# Reading a minibinder interface through its substitutions

The target is a thiamine-binding protein domain-containing protein from Fusobacteriaceae, and the binder is an 85-residue minibinder with three helices.

Target sequence: MALANLDIQILPSLEGGTEKDKYRVIDAVIEYIQGTGLKYEVGALGTAVEGEFEELLEVLKKSQEICFTYGADRVCTVAKFDHKKEGITIDEKVAKFRK

Starting binder: GLSEEERRFRRMVGFVKAEARIFAKADAYENPGNPEVNMTFEDFFEQNAREILERRVAKGKITEKQAKRALPLAMARMREVVAAQ

Modelled complex:
Amino acid sequence: MALANLDIQILPSLEGGTEKDKYRVIDAVIEYIQGTGLKYEVGALGTAVEGEFEELLEVLKKSQEICFTYGADRVCTVAKFDHKKEGITIDEKVAKFRK
Amino acid sequence: GLSEEERRFRRMVGFVKAEARIFAKADAYENPGNPEVNMTFEDFFEQNAREILERRVAKGKITEKQAKRALPLAMARMREVVAAQ
């Protein structure tokens, strides 16, 4: 199946939580992504993930569950998809800008 | 090399492991005095992985046979992570 890209940014709110508590939630989501085996790149404002579209939807769904499980009471999520019928990879868009 | 079906199966096992690990960490962190007080991280992981696989079977995403095969593979992958520490 064709590869797509997701860039996901998690903005959790924790009632009575500290900045450290907020980053614990964000880190859990990133750690989940790392554990899936999908190709990813962690950025300052979000994490890029590459996979089949249904896999990216699963990542998006689980990110919400993880946030609430790890103590958030509200999560604002910014998700960007790049979805091309023939498929598209992160590298073909950005590799030329590395090094 | 692996067949397409086996690659997809192994990818699914990876997702189960990733989810089970993250929720097991939450279980261990939030419930140090859990009524199942002698539970290890591995016990929490296995419990979570079983629940995840059961839900996937109930939704028709995998068969019972696939779920039975997936559990020991998810456990093995988690143990490899621990051994690499």
């Amino acid at each position: 199946m064709a590869l797509a890209n997701l860039d996901i940014q998690i903005l959790p709110s924790l009632e009575g939580g500290t900045e450290k508590d907020k980053y614990r939630v964000i880190d859990a989501v990133i750690e989940y992504i790392q554990g899936t085996g999908l190709k990813y790149e962690v950025g300052a404002l979000g994490t890029a993930v590459e996979g089949e579209f249904e896999e990216l939807l699963e990542v998006l769904k689980k990110s919400q569950e993880i946030c609430f499980t790890y103590g958030a009471d509200r999560v604002c999520t910014v998700a960007k998809f790049d979805h091309k019928k023939e498929g598209i990879t992160i590298d073909e868009k950005v590799a030329k800008f590395r090094k | 090399g692996l067949s397409e079906e086996e690659r997809r199966f192994r990818r699914m096992v990876g997702f189960v492991k990733a989810e089970a690990r993250i929720f097991a960490k939450a279980d261990a962190y939030e419930n140090p005095g859990n009524p199942e007080v002698n539970m290890t991280f591995e016990d929490f992981f296995e419990q979570n992985a079983r629940e995840i696989l059961e839900r996937r079977v109930a939704k028709g995403k995998i068969t019972e046979k696939q779920a039975k095969r997936a559990l020991p593979l998810a456990m093995a992958r988690m143990r490899e992570v621990v051994a690499a520490q």

The site is mostly helical. Target residues Y32, L38, V59, I66 and Y70 offer nonpolar surface, alongside the target's charged E31, E55, E58, K62 and E65. The binder lays helix 1 across this site, with helix 2 adding charged neighbors. All structures and binding effects described here come from computation, and none has been measured in a laboratory.

Each variant is built from, and compared with, the parent sequence, meaning the best design so far. Residues belong to the binder unless marked as the target's.

## 1. G14->R, A58->R, K68->A

G14, in helix 1, only grazes target G35 and T36, while A58 and K68 make no lasting contact. The variant is expected to be a weaker binder and is dropped.

R14 hydrogen-bonds to the backbone of target T36, but A18 loses that residue and F15 loses target V59. Accommodating the arginine may disturb nearby packing in this setting.

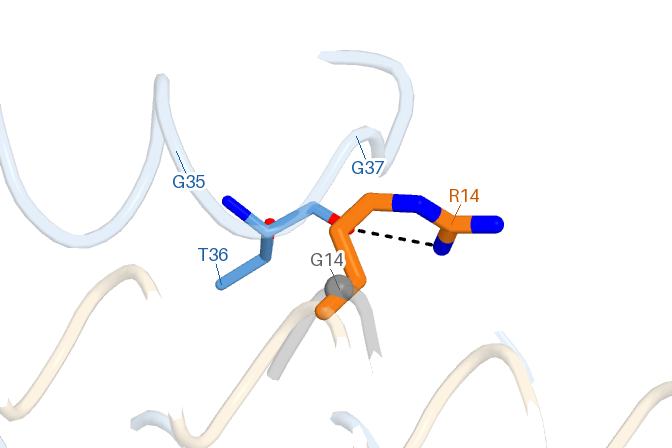
G14->R beside target G35, T36 and G37, with the old side chain in gray, the new one in orange and the target in blue. Here and below, any dashes link polar atoms that lie close in one sampled model; some don't hold up in repeat predictions, and the text doesn't count them.

## 2. G14->R, F23->Y, A84->S

The same glycine substitution joins changes at F23, which rests against target E65, I66 and T69, and at the noncontacting A84. This combination is predicted to be very damaging.

The losses at F15 and A18 recur, and Y23 retains only target T69. Thinner packing along helix 1 is a plausible cause, though no single substitution can be blamed.

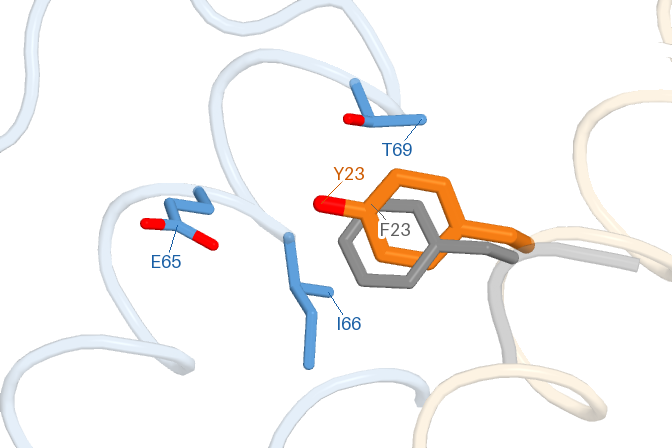
F23->Y with target E65, I66 and T69.

## 3. E19->D, F23->Y, K25->L

Here F23 changes along with its charged neighbors: E19 forms a salt bridge with target K62, and K25 with target E31. By the model, the variant is far less likely to bind.

No reliable binding arrangement emerges. Aspartate has a shorter reach than glutamate and leucine has no charge, so both salt bridges may suffer.

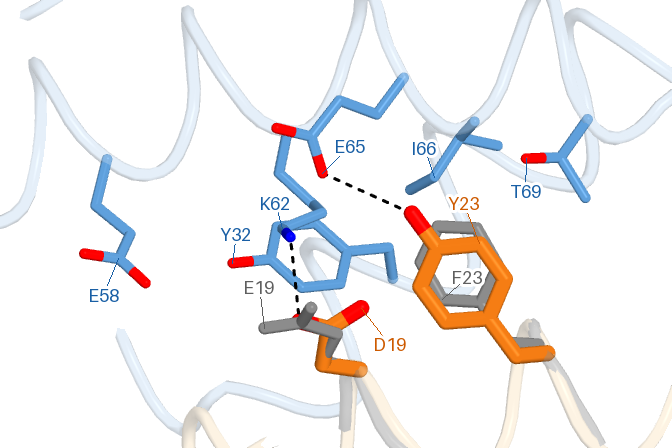
E19->D and F23->Y near target K62, E65, I66 and T69.

## 4. E19->R, I22->R, R56->E

E19 pairs with target K62, I22 nestles among target E31, Y32, I66 and Y70, and R56 reaches from helix 2 to target E58. A much weaker binder is expected.

The model cannot place it with confidence. The charge reversals could turn attraction into repulsion, while R22 brings a charge into largely nonpolar surroundings.

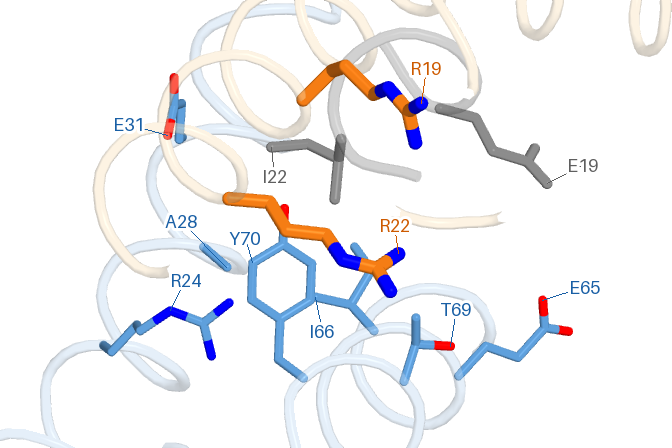
I22->R and E19->R overlaid on the parent's pose, near target E31, E65, I66 and Y70.

## 5. E19->L, F23->N, A26->M

These positions follow one face of helix 1, touching target K62, I66 and Y70, respectively. Changing them is predicted to be severely damaging.

The binder's placement becomes uncertain. Leucine cannot form a salt bridge, asparagine lacks the ring's packing surface, and methionine may crowd target Y70.

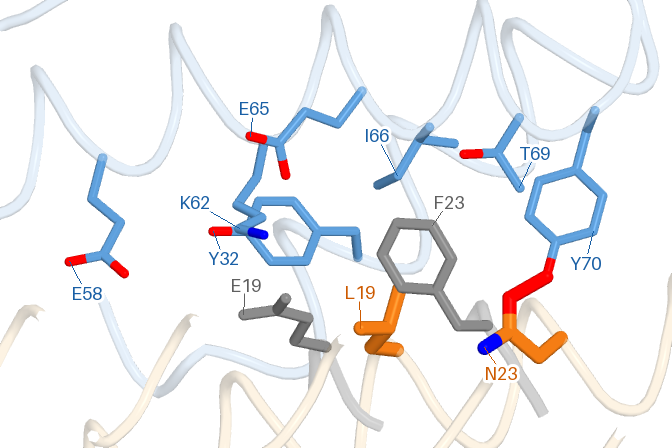
E19->L and F23->N with target K62, E65, I66 and T69.

## 6. F15->T, E19->Q, I22->N

F15 sits among target T36, L38, E55, E58 and V59. It changes together with the salt-bridging E19 and the closely packed I22. The model makes binding much less likely.

The new contacts cannot be trusted, but replacing large hydrophobic side chains with polar ones probably removes much of the benefit of burying this face.

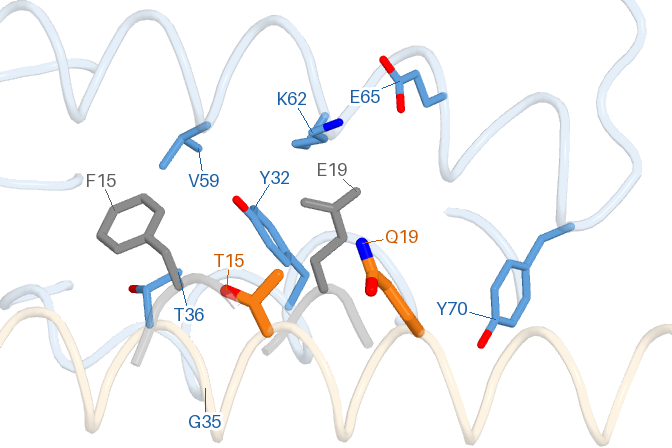
F15->T and E19->Q superimposed on the parent's pose, with target T36, V59 and K62.

## 7. F15->S, A18->S, I22->T

Between F15 and I22, little A18 lies against target Y32, G35 and T36. Giving all three positions hydroxyl groups is predicted to be highly damaging.

No convincing complex forms in the model. Small polar side chains probably fill the space poorly, and are costly to pull out of water.

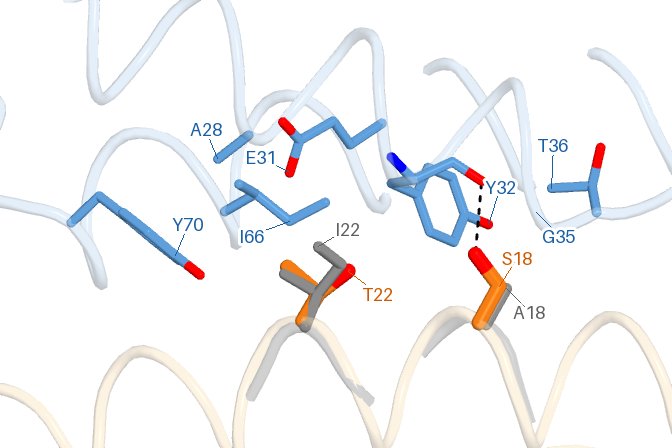
I22->T and A18->S near target Y32, G35, T36, I66 and Y70.

## 8. G14->R, K17->W, F23->Y

G14 and K17 both skim target G35, while F23 contacts target E65, I66 and T69. This set is predicted to be advantageous and becomes the parent sequence.

W17 lies against target G35, whose backbone accepts a hydrogen bond from R14. Y23 hydrogen-bonds to target E65 while keeping the other packing. Variant 2 shared R14 and Y23, which points to W17 as the helpful difference, although that variant also carried S84. Glycine leaves its backbone accessible, which may suit a broad, flat ring.

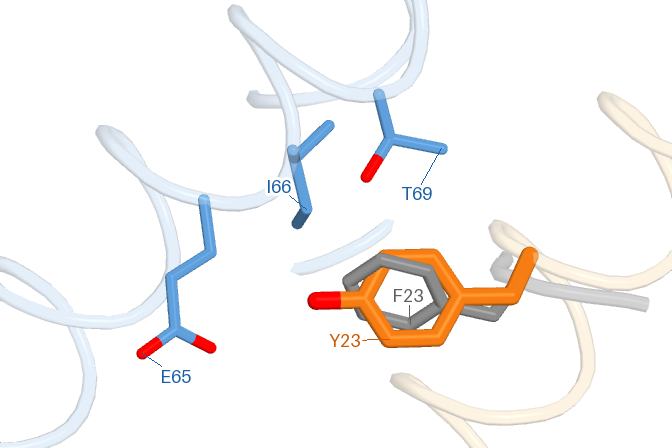
F23->Y beside target E65, I66 and T69.

## 9. R14->Y, F15->W, K61->H

R14 bonds to the backbone of target G35, F15 occupies the patch around target L38, and the binder's loop residue K61 is near the target's own K61. The variant is expected to bind far more weakly.

Its pose is unresolved. Tryptophan may be too large for position 15, and tyrosine may not reproduce arginine's hydrogen bond.

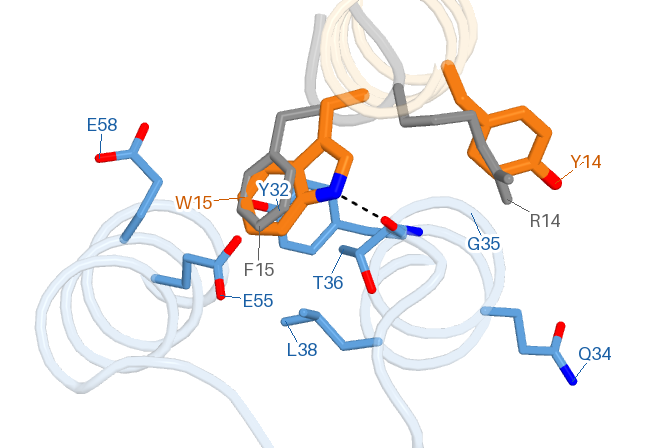
F15->W and R14->Y with target G35, T36, L38 and E55.

## 10. L2->P, R21->W, V82->L

R21 forms a salt bridge with target E31, whereas L2 and V82 have no regular target partner. By the model, binding becomes more likely, and all three substitutions carry forward.

W21 hydrogen-bonds to target E31, as its ring NH allows. A26 gains a backbone hydrogen bond with target Y70, and K61 no longer approaches target K61. These shifts may help, but the distant substitutions could contribute too.

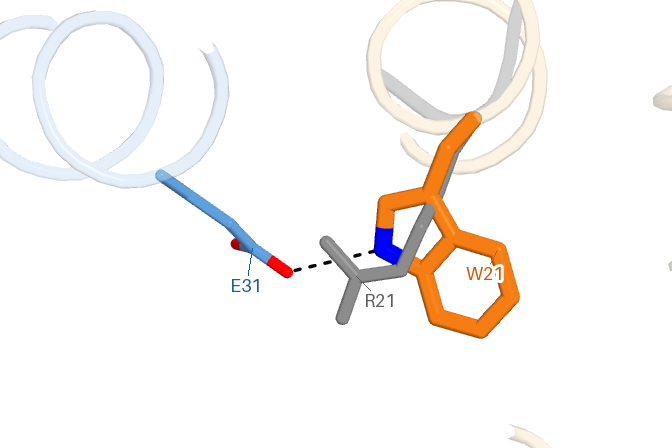
R21->W next to target E31.

## 11. W17->S, I22->V, A26->V

W17 covers target G35, I22 touches target A28, E31, I66 and Y70, and A26 also meets target Y70. The changes are predicted to be damaging, so the parent stays.

Both valines still make packing contacts, but S17 loses touch with the target and R14 loses its hydrogen bond. The cost may therefore lie mainly around target G35.

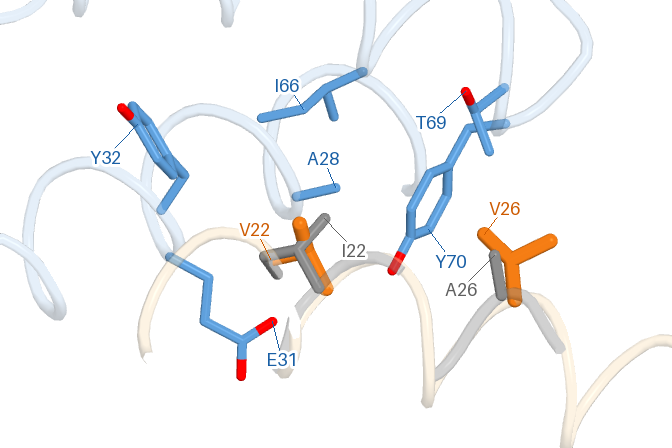
I22->V and A26->V among target E31, Y32, I66, T69 and Y70.

## 12. Y29->R, P32->E, I52->A

Y29 leans on target R24, while P32, in a loop, and I52, in helix 2, lack lasting contacts. The result is expected to be a stronger binder and takes over as the parent sequence.

R29 still lies against target R24 despite their matching charges. Elsewhere, Y23 recovers its hydrogen bond to target E65, which had lapsed in the parent, and E19 is no longer close to that acid. A26 loses its backbone hydrogen bond. These mixed changes do not clearly explain the gain.

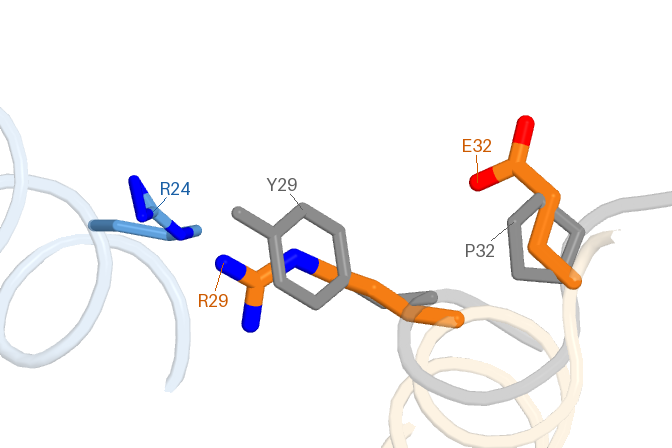
Y29->R and P32->E, shown with target R24.

## 13. Y23->Q, K25->Y, K61->Y

Y23 contacts target K62, E65, I66 and T69, K25 pairs with target E31, and K61 brushes target E58. The model finds this variant much less likely to bind.

Q23 hydrogen-bonds to target T69, Y25 meets target Y70, and Y61 has no partner. Neither position 25 nor W21 now bonds to target E31. Those losses, with the missing ring at 23, probably outweigh the new contacts.

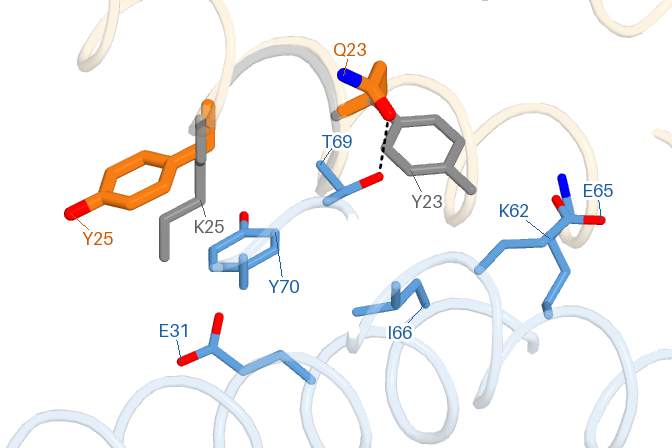
Y23->Q and K25->Y near target E31, E65, T69 and Y70.

## 14. F15->R, W21->Y, K59->Y

F15 touches target L38 and V59, W21 bonds to target E31, and K59 sits near target K61. The substitutions are predicted to be strongly damaging.

There is no dependable pose to inspect. Despite nearby target acids, arginine at 15 probably matches the nonpolar patch poorly.

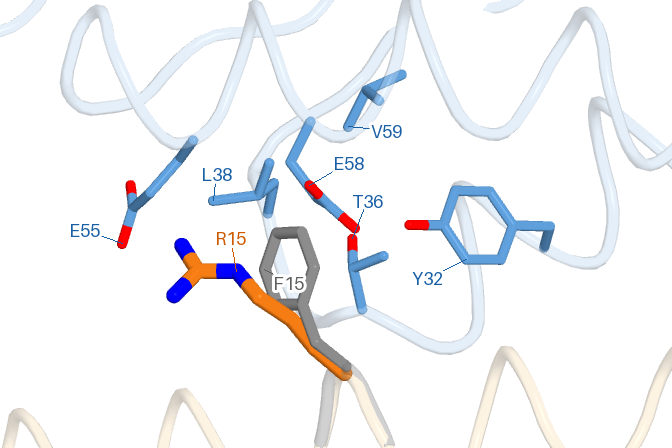
F15->R laid onto the parent's pose, with target L38, E55, E58 and V59.

## 15. R11->I, F15->A, E19->Q

R11 and E19 flank F15, forming salt bridges with target E55 and K62, respectively. Far weaker binding is expected.

The model settles on no clear arrangement, plausibly because the ring and both flanking charges disappear together.

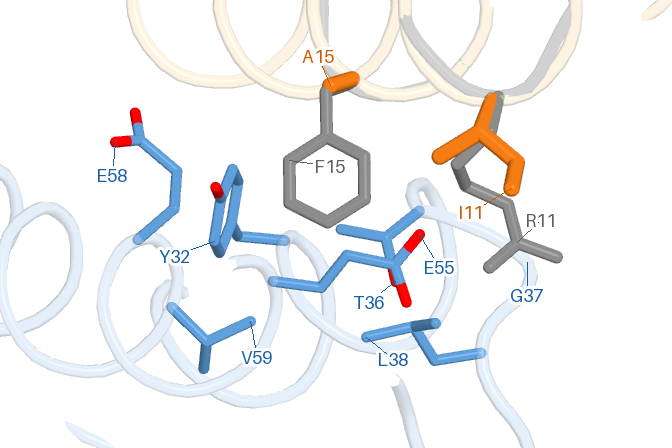
F15->A and R11->I overlaid on the parent's pose, near target L38, E55 and V59.

## 16. F15->T, A18->N, E19->Y

F15 and A18 share contact with target T36, and E19 pairs with target K62. By the model, this variant is far less likely to bind.

Its position on the target is doubtful. Beyond the lost ring and charge, asparagine may be too bulky where alanine approaches the target helix.

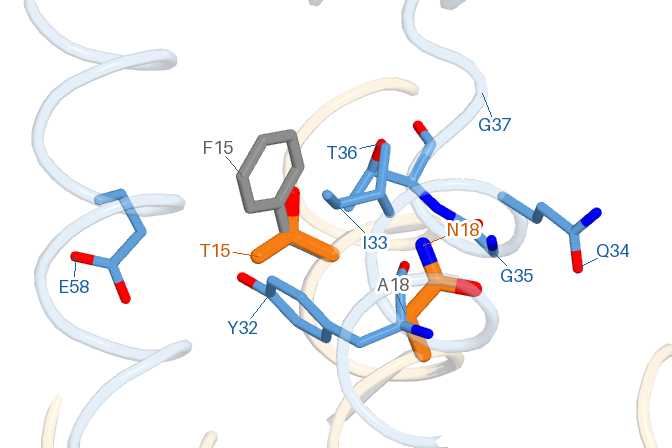
F15->T and A18->N superimposed on the parent's pose, beside target Y32, G35 and T36.

## 17. R11->N, R14->N, F15->T

R11 pairs with target E55, R14 bonds to target G35, and F15 fills the adjoining patch. The set is predicted to be very damaging.

N11 hydrogen-bonds to target E55 and N14 touches target T36, but T15 only grazes target Y32 and E58. New links from R7 to target E52 and from R77 to target G35 appear unable to replace the lost packing and arginine contacts.

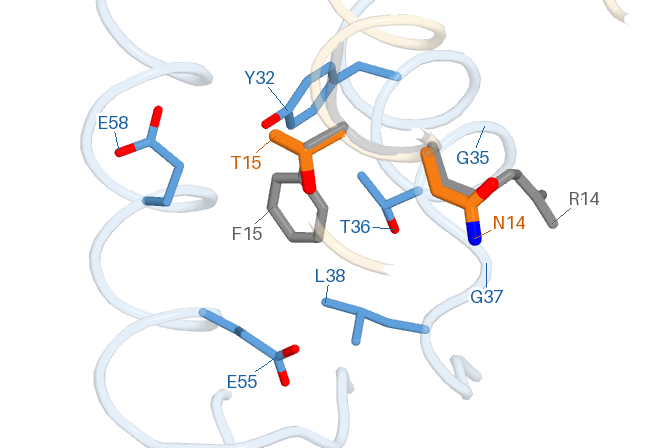
F15->T and R14->N with target Y32, G35, T36 and E58.

## 18. D27->E, R29->Y, K65->E

R29 rests against target R24, while D27 and K65 have no steady partners. The changes are predicted to be tolerated, with essentially no difference, and the parent is retained.

Y29 keeps the packing without the like-charge pairing. This suggests that either side chain can serve here, and cautions against crediting R29 alone for variant 12.

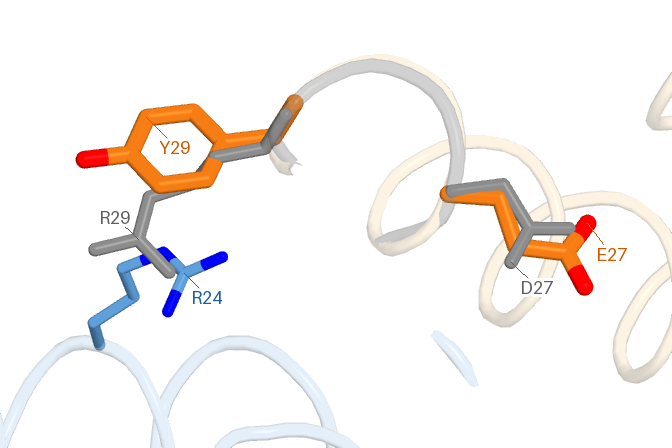
R29->Y and D27->E, shown with target R24.

## The resulting design

Variant 12 is the overall best and is expected to be a much stronger binder than the start. It carries L2->P, G14->R, K17->W, R21->W, F23->Y, Y29->R, P32->E, I52->A and V82->L.

Final binder: GPSEEERRFRRMVRFVWAEAWIYAKADARENEGNPEVNMTFEDFFEQNAREALERRVAKGKITEKQAKRALPLAMARMREVLAAQ

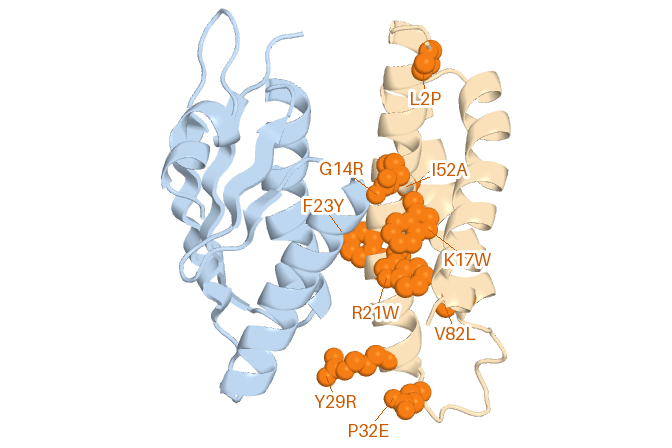
The final complex, with the target in pale blue, the binder in pale orange and side chains that differ from the start as orange spheres.

## What this target wants

The predictions favor a helix with a closely fitted hydrophobic face: phenylalanine at 15 against target L38 and V59, a small alanine at 18, and isoleucine at 22 against target I66 and Y70. An aromatic ring at 23 extends this face, and tyrosine there can also bond to target E65.

Around that core, the favored design has salt bridges from R11, E19, K25 and R56 to target E55, K62, E31 and E58, respectively. It places W17 over target G35, with R14 bonding to the backbone there, and W21 beside target E31. R14 appears in an improved design only when W17 accompanies it.

The predictions disfavor polar replacements in the core, smaller or larger residues at 15, and giving up glutamate at 19. Because the substitutions come in groups, these preferences are inferred from recurring patterns. The most consistent is to preserve the hydrophobic face and add contacts around its edges.